Engineer: The target is a DUF924 domain-containing protein from Alphaproteobacteria, with this sequence: MTIPDKAQNILTFWFDELTPQQWFIKSDQLDADIQTRFGDDVMRALGGRYDSWAGNAASRLSLILLLDQFTRNIYRNTPQAFAGDEMACALALRSVDDGTVAAEIEQSKRHFYLIPMMHSEELAIQDASLPLFNQFANAQTADYAKRHRDIIARFGHFPHRNDSLGRPSTEEERAFLSQPGSSF

The starting design is a 65-residue minibinder: MKSEVQKDVEMHRIVIKYARKIAKSGDYEKKSKELIKEFKKQFKKNGIYSKAGEKAIKAAVKKKK

Predicted starting complex, target first:
């Protein structure tokens, strides 16, 4: 099945041009590359201009990457980094329900279909995600999902986002943030 | 007319709404059963059913004290 060229270019970039290590480390050069190459596409995705991409499993993953991953690269340290999270999480739920995640043979792609649930500040979504990460992801990612869930269970939100959101940290949150692994 | 993504977002918001209502229930056994039925009616009315959403609601019931 054919998807838009822009959607294919996003998949090729993320899964073929980048190494897995690049997905999880901060890099100013990567942020700049994503902004230069895909910044307009992120704005279009946030504005609903790419909603039609959700009709195909592959282009839906491209849309999820724009909303959940590229926003974080482009809008690092600002509230806009999280602006796509609601839409991305809704697309993750759809991908679980319609069998897209189960049909995807590449673990790395299953991972990114599901990651928007790990980013949710809703405990019910976090709890629903744990069996999915256990079934469809690797052990390390399932451990990260558990850690994210425990943070939401404890604080009701992610304290590591407080600075980006201009949200004051409580004393307990500051103590937590001083520990290793508080921000992944 | 709402796009498919806008319908997905609406469904997601319904899941959150009912998960929060269940979490706040004082009589969570009886109230939770009523809320689960109401949640399912909302999906039926919208022509959309979500197994993942239903599991999230049921997990919220089990996590109550």
């Amino acid at each position: 099945m054919t998807i838009p060229d822009k959607a294919q270019n996003i998949l090729t970039f993320w899964f073929d041009e980048l190494t897995p290590q690049q997905w999880f480390i901060k890099s100013d050069q990567l942020d700049a590359d994503i902004q230069t190459r895909f910044g307009d596409d992120v704005m279009r995705a946030l504005g609903g201009r790419y909603d039609s991409w959700a009709g195909n499993a592959a282009s839906r993953l491209s849309l999820i990457l724009l909303l959940d991953q590229f926003t974080r690269n482009i809008y690092r340290n600002t509230p806009q980094a999280f602006a796509g999270d609601e839409m991305a999480c809704a697309l993750a739920l759809r991908s679980v329900d319609d069998g897209t995640v189960a049909a995807e043979i590449e673990q790395s792609k299953r991972h990114f279909y599901l990651i928007p649930m790990m980013h949710s500040e809703e405990l019910a979504i976090q709890d629903a995600s744990l069996p999915l990460f256990n079934q469809f992801a690797n052990a390390q990612t399932a451990d990260y999902a558990k850690r994210h869930r425990d943070i939401i269970a404890r604080f009701g939100h992610f304290p590591h986002r407080n600075d980006s959101l201009g949200r004051p940290s409580t004393e307990e949150e500051r103590a937590f943030l001083s520990q290793p692994g508080s921000s992944f | 007319m709402k796009s498919e993504v806008q319908k997905d977002v609406e469904m997601h918001r319904i899941v959150i709404k009912y998960a929060r209502k269940i979490a706040k229930s004082g009589d969570y056994e009886k109230k939770s059963k009523e809320l689960i039925k109401e949640f399912k009616k909302q999906f039926k009315k919208n022509g959309i059913y979500s197994k993942a959403g239903e599991k999230a609601i049921k997990a919220a019931v089990k996590k109550k004290k």

How does it sit on the target?

Analyst: All structures and binding outcomes here are computed predictions, not measurements. Along the binder's first helix, V5 rests against target D51 and L91, V9 against E86 and M87, H12 against C89, A90, L93 and I125, and I16 against E122. Binder D8, R13 and R20 form salt bridges with target R94, E86 and E122 respectively, and binder S3 hydrogen-bonds to D51.

Further along, the binder's loop residue S50 hydrogen-bonds to target D97, which also has backbone hydrogen bonds with K51 and A52 of the binder's third helix. From that helix, A52, A56 and K63 meet target V96, A124 and D127 respectively.

Engineer: That is our incumbent, then. Is V5→K a favourable change for binding?

Analyst: No, it is predicted to be very unfavourable. Valine in the first helix lies against target D51 and L91, whereas the lysine variant has no reliable placement on the target. Despite the nearby acid, the site probably resists burying a charge beside leucine.

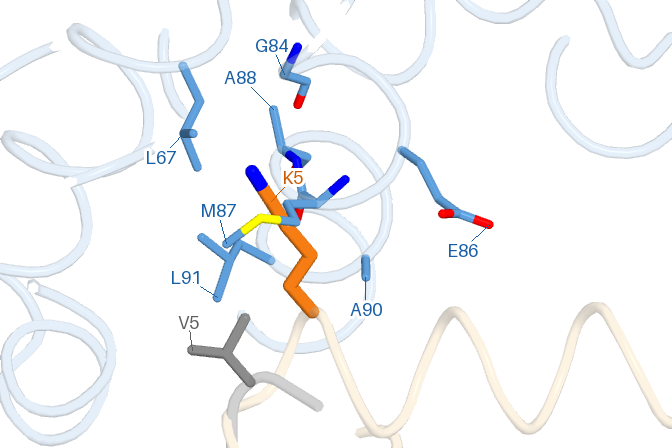
V5→K laid onto the earlier pose near target M87 and L91, with the old side chain gray, the new one orange and target residues blue. Throughout, dashed lines are the polar contacts of just the one model drawn; the description keeps to bonds found in a majority of the models.

Engineer: Does V9→F + R20→E make this a weaker binder?

Analyst: Yes, far weaker in the prediction, with no dependable binding arrangement. Phenylalanine may crowd the spot where V9 meets target E86 and M87, and glutamate would turn R20's salt bridge with target E122 into a repulsion. Either could be responsible.

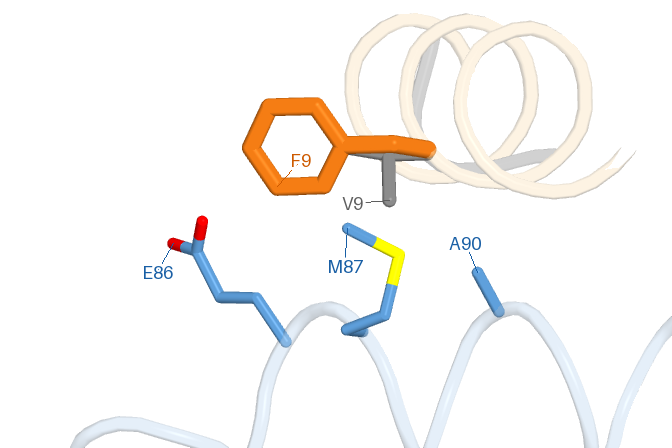
V9→F with target E86, M87 and A90.

Engineer: Is the V5→H variant a stronger binder than the incumbent?

Analyst: No, it is modelled as weaker. Histidine keeps the contacts with target D51 and L91 and adds M87, but binder S3 stops resting against D51. The larger, more polar ring seems to fit less well than valine.

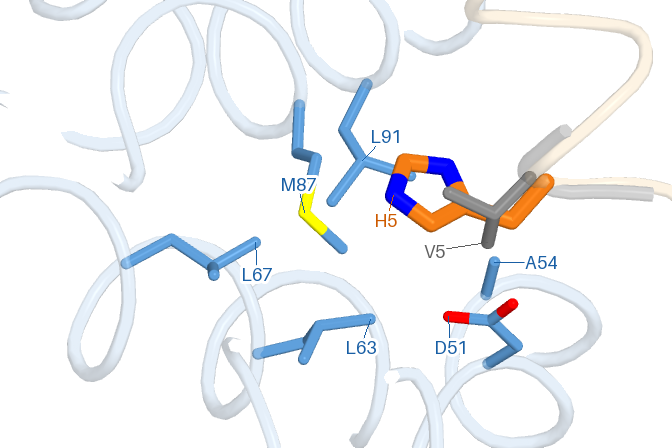
V5→H with target D51, M87 and L91.

Engineer: If V5→D were the only difference from the incumbent, would binding remain the same?

Analyst: No, predicted binding falls sharply. Valine's fit against target D51 and L91 gives way to an uncertain pose. Repulsion from D51 may contribute, but since lysine also fares badly, the simpler inference is that this site prefers a nonpolar side chain.

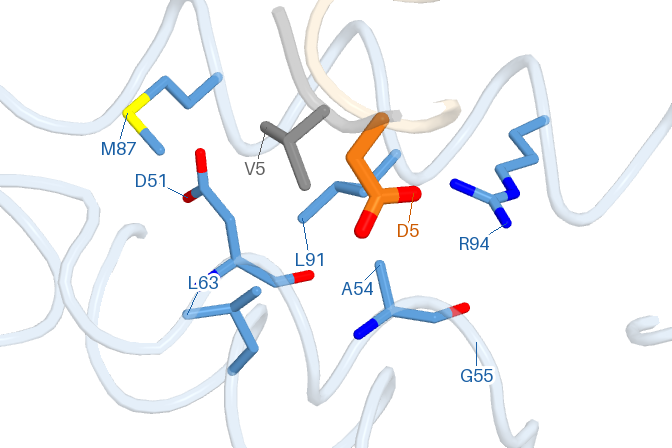
V5→D laid onto the earlier pose near target D51, M87 and L91.

Engineer: By your best estimate, does R13→K + K51→T strengthen, weaken or preserve binding?

Analyst: It weakens it, by the computed estimate. In the first helix, lysine only grazes target E86, losing arginine's packing and salt bridge. Threonine in the third helix retains the backbone bond to target D97, and binder V5 gains target M87. The lost bridge is the likelier cause, though the round doesn't separate the changes.

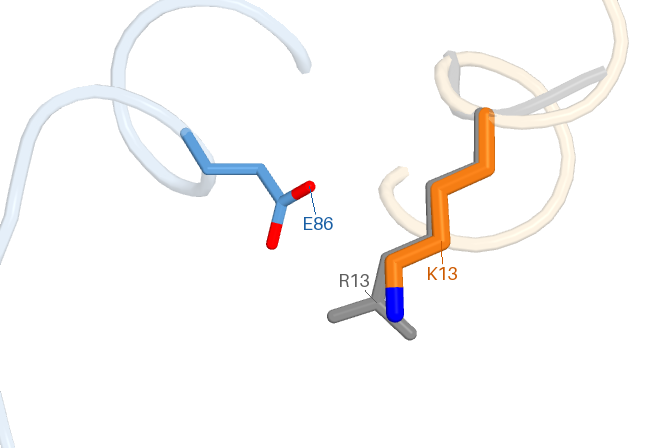
R13→K with target E86.

Engineer: Is binding impaired by S50→A + K63→R?

Analyst: Yes, it is predicted to be badly impaired. Alanine lacks serine's hydroxyl and loses the loop's hydrogen bond to target D97, while position 63 moves from target D127 to L123. Binder I48 picks up D97, but the first helix loosens: D8 loses its packing against target R94, and H12 against A90 and L93. This round alone cannot divide the blame.

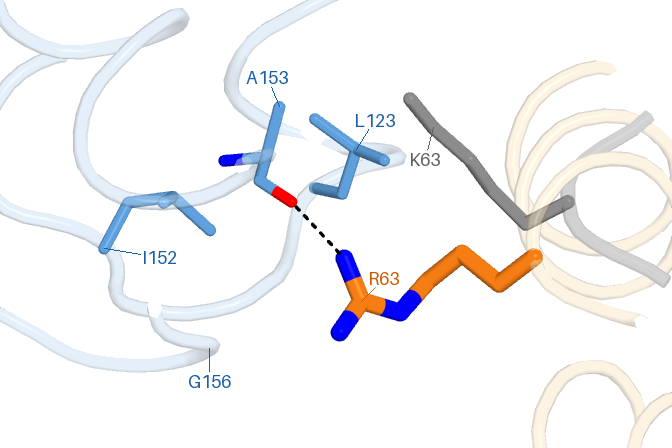
K63→R near target L123 and A153, with the old binder laid onto the new pose.

Engineer: Would you call M11→F favourable?

Analyst: No, it is computed to be unfavourable. This first-helix methionine has no stable partner, and phenylalanine reaches target L93. However, binder S50 and A52 lose their hydrogen bonds to target D97, with S50 merely resting against it. The ring may gain its contact at the expense of those bonds.

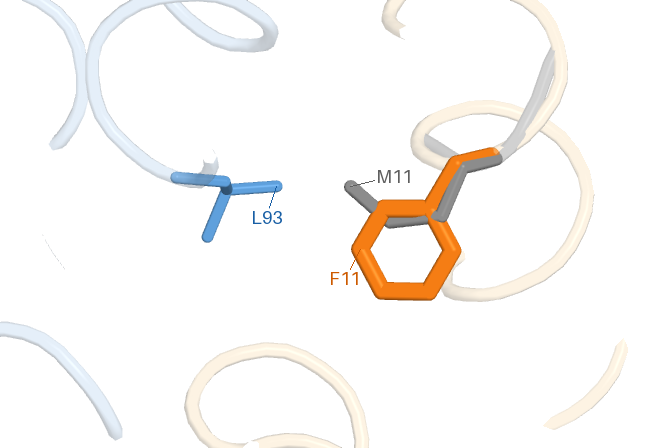
M11→F with target L93.

Engineer: Does A52→M weaken the binder?

Analyst: No, it is predicted to bind more strongly and becomes the incumbent. Alanine's packing extends only to target V96. Methionine keeps the backbone bond to D97 and lies against L93, V96, D97, A128 and L132. Its long, flexible side chain appears to fill a largely hydrophobic patch beyond alanine's reach.

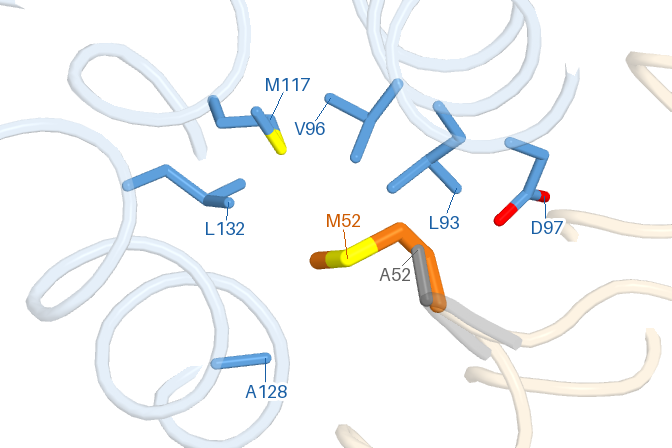
A52→M with target L93, V96, D97, A128 and L132.

Engineer: With M52 carried forward, is V15→I + K55→N stronger than the incumbent?

Analyst: No, it is modelled as about equivalent, so neither change is kept. Position 15 in the first helix brushes target I125 before and after, and isoleucine also brushes L93. Position 55 in the third helix stays at the fringe of target A128. Binder M11 loses a contact it has with L93 in the incumbent, at no evident net cost.

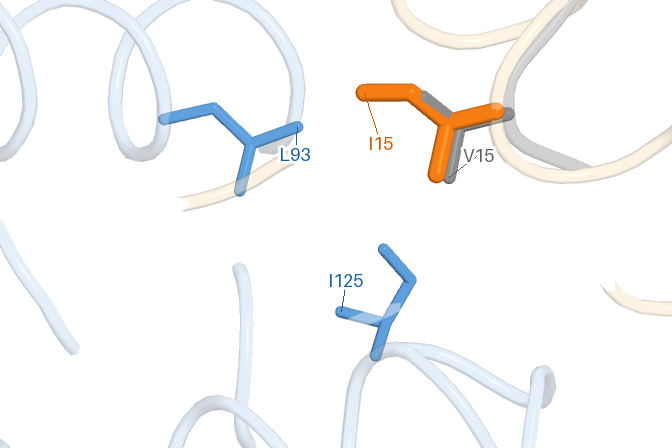
V15→I with target L93 and I125.

Engineer: Would binding stay the same with V5→K on this incumbent?

Analyst: No, it is expected to drop steeply. Lysine holds neither of valine's contacts with target D51 and L91. Binder S3, D8 and H12 also lose packing against target D51, A90 and L93 respectively. M52 apparently cannot compensate for a poorly seated first helix.

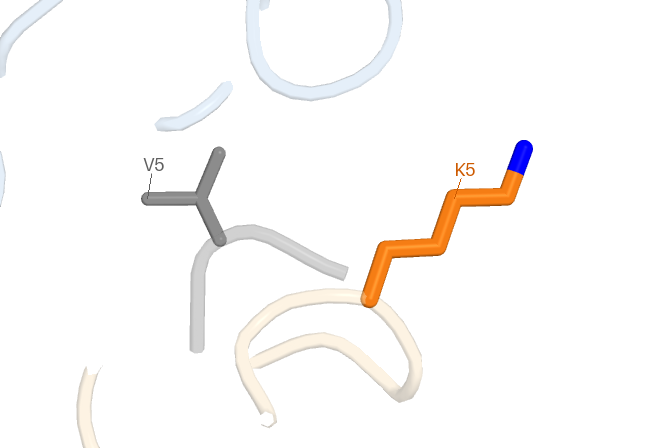
V5→K with the old binder laid onto the new pose and no target residue close enough to draw.

Engineer: What is your estimate for R20→P: stronger, weaker or preserved?

Analyst: Much weaker, as modelled. Arginine's salt bridge to target E122 disappears, and proline hardly reaches that residue. Proline also lacks the backbone amide hydrogen a helix relies on, so it may distort the first helix. A new contact between binder H12 and target E86 doesn't make up the loss.

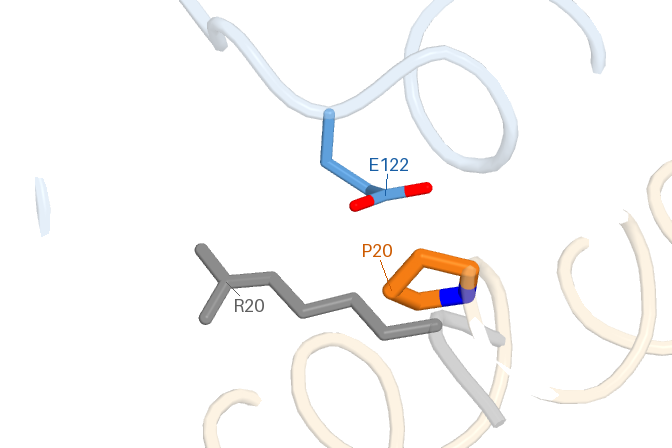
R20→P with target E122.

Engineer: Does Y28→D impair binding?

Analyst: Not at all; predicted binding is enhanced, and D28 joins M52 in the incumbent. Neither tyrosine nor aspartate at this loop position makes lasting contact with the target, so the contacts don't explain the gain.

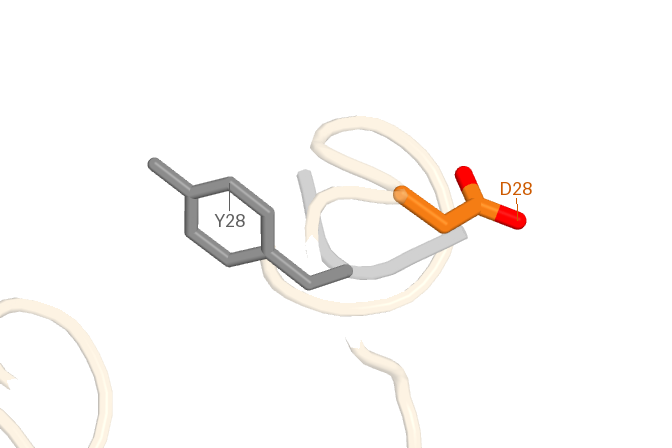
Y28→D, with no target residue close enough to draw.

Engineer: Is K55→L a favourable change?

Analyst: It is roughly neutral in the prediction, and K55 stays. Leucine, like lysine, only skims target A128, while binder K63 shifts from target D127 to L123. Position 55 probably lies too near the edge for a hydrophobic side chain to bury much surface.

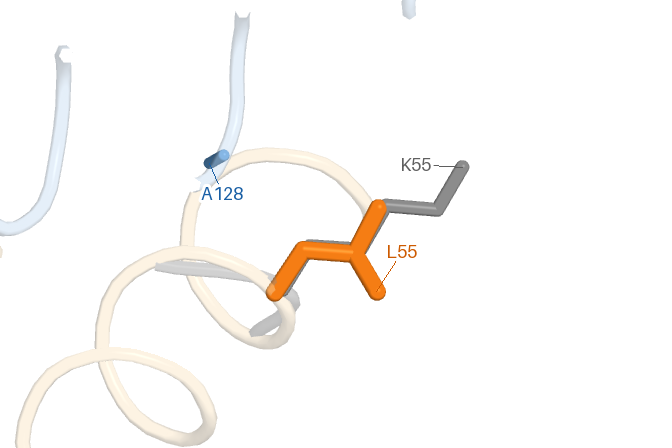
K55→L with target A128.

Engineer: Does D8→S + S50→L make a weaker binder?

Analyst: Yes, computed binding is weaker. Serine at position 8 gives up the salt bridge with target R94 and scarcely reaches it or A90. Leucine at position 50 trades the hydrogen bond to target D97 for glancing contact with R94 and D97. Binder E4 gains a bridge to R94, while M11 loses target L93. Both changes remove polar interactions, so either may matter.

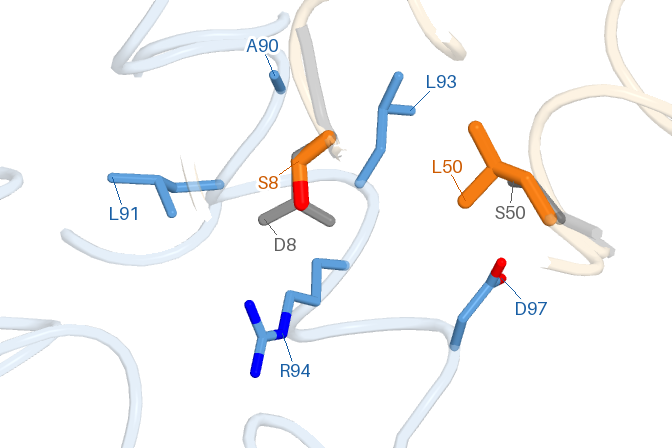
D8→S + S50→L with target A90, R94 and D97.

Engineer: Is K63→R alone stronger than the incumbent?

Analyst: No, it is predicted to be about equivalent and isn't kept. Packing moves from target D127 to L123, and a positive charge still sits near target R149. This suggests S50→A drives the large loss in the earlier pair, although the background differs.

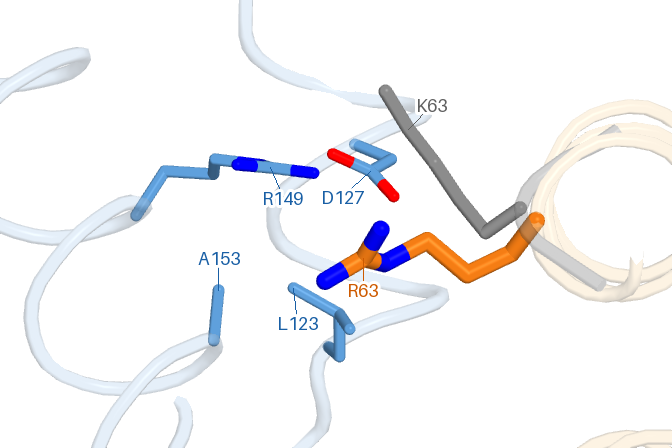
K63→R with target L123, D127 and R149.

Engineer: If V5→L + M52→A were the only difference, would binding hold steady?

Analyst: No, it is expected to decrease. Leucine meets target D51, M87 and L91, as valine does in this incumbent. Alanine keeps the backbone bond to target D97 but gives up all of methionine's packing. Elsewhere, binder H12 gains target I125 and D8 loses A90. Given the earlier gain from A52→M, its reversal is the likely cause, and leucine's own effect remains unknown.

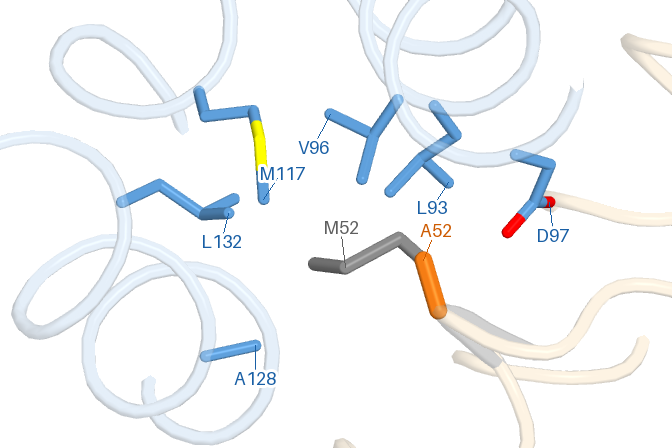
M52→A with target L93, V96, D97, A128 and L132.

Engineer: Would you estimate that I16→V + K51→P strengthens, weakens or preserves binding?

Analyst: It strengthens it in the prediction, and both changes enter the incumbent. Valine in the first helix keeps isoleucine's contact with target E122. Proline replaces lysine's backbone hydrogen bond to target D97 with packing against it. Position 51 begins the third helix, where proline is often well tolerated and may steady the backbone, but neither change is tested alone.

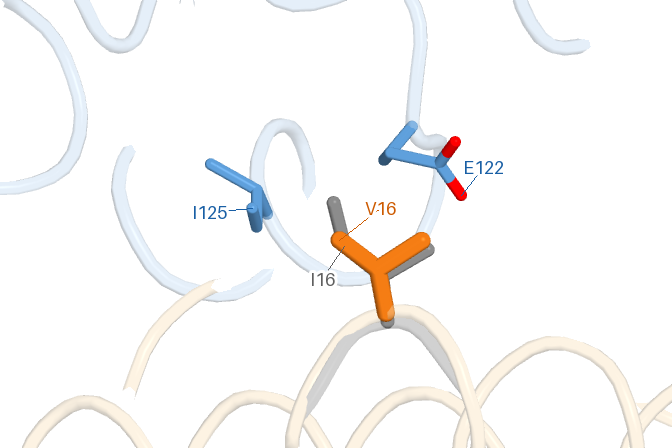
I16→V with target E122 and I125.

Engineer: Is binding impaired by S3→H?

Analyst: No, modelled binding is about preserved, and the incumbent keeps S3. Histidine loses this loop residue's hydrogen bond to target D51 and finds no stable replacement, which suggests the bond contributes little.

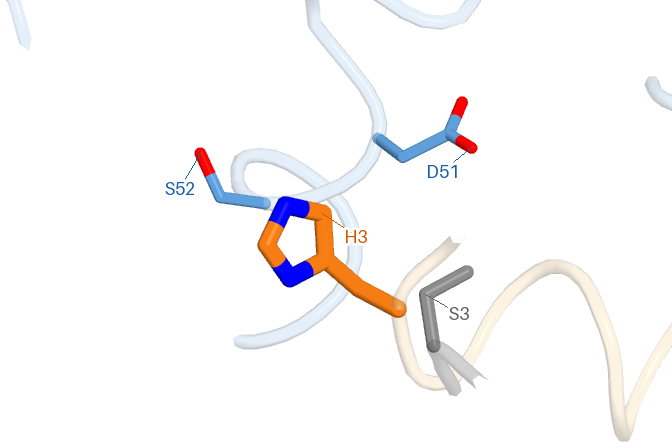
S3→H with target D51 and S52.

Engineer: Which design comes out best overall?

Analyst: The one carrying I16→V + Y28→D + K51→P + A52→M. It is predicted to bind far better than the start, with a confidently modelled interface.

Its sequence is: MKSEVQKDVEMHRIVVKYARKIAKSGDDEKKSKELIKEFKKQFKKNGIYSPMGEKAIKAAVKKKK

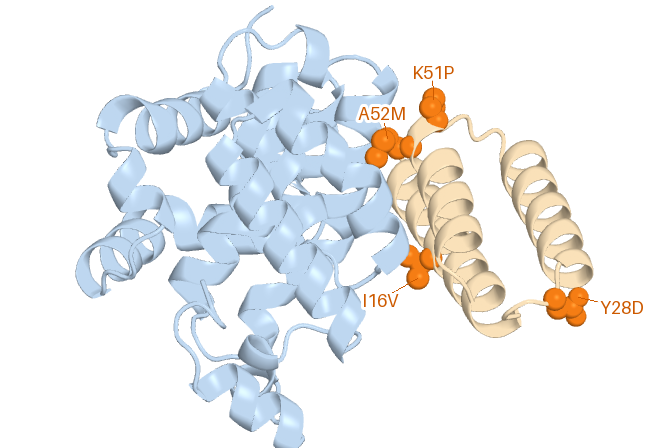
The final complex, with the target pale blue, the binder pale orange and the side chains that differ from the start as orange spheres.

Engineer: What does this target want from a binder?

Analyst: The predictions favour nonpolar anchors on both contacting helices: valine at binder position 5 against target M87 and L91, and methionine at 52 reaching target L93, V96, A128 and L132. Around them, they favour keeping binder D8, R13 and R20 paired with target R94, E86 and E122, and binder S50 hydrogen-bonded to target D97. Support for those polar contacts is less direct, coming from paired changes or a proline substitution. They also favour V16 with P51, and D28 for reasons the contacts leave open.

They disfavour a charge or histidine at position 5, phenylalanine at 11, proline at 20, and F9 combined with E20. Positions 3, 55 and 63 appear to tolerate the side chains tried, with little to gain from them.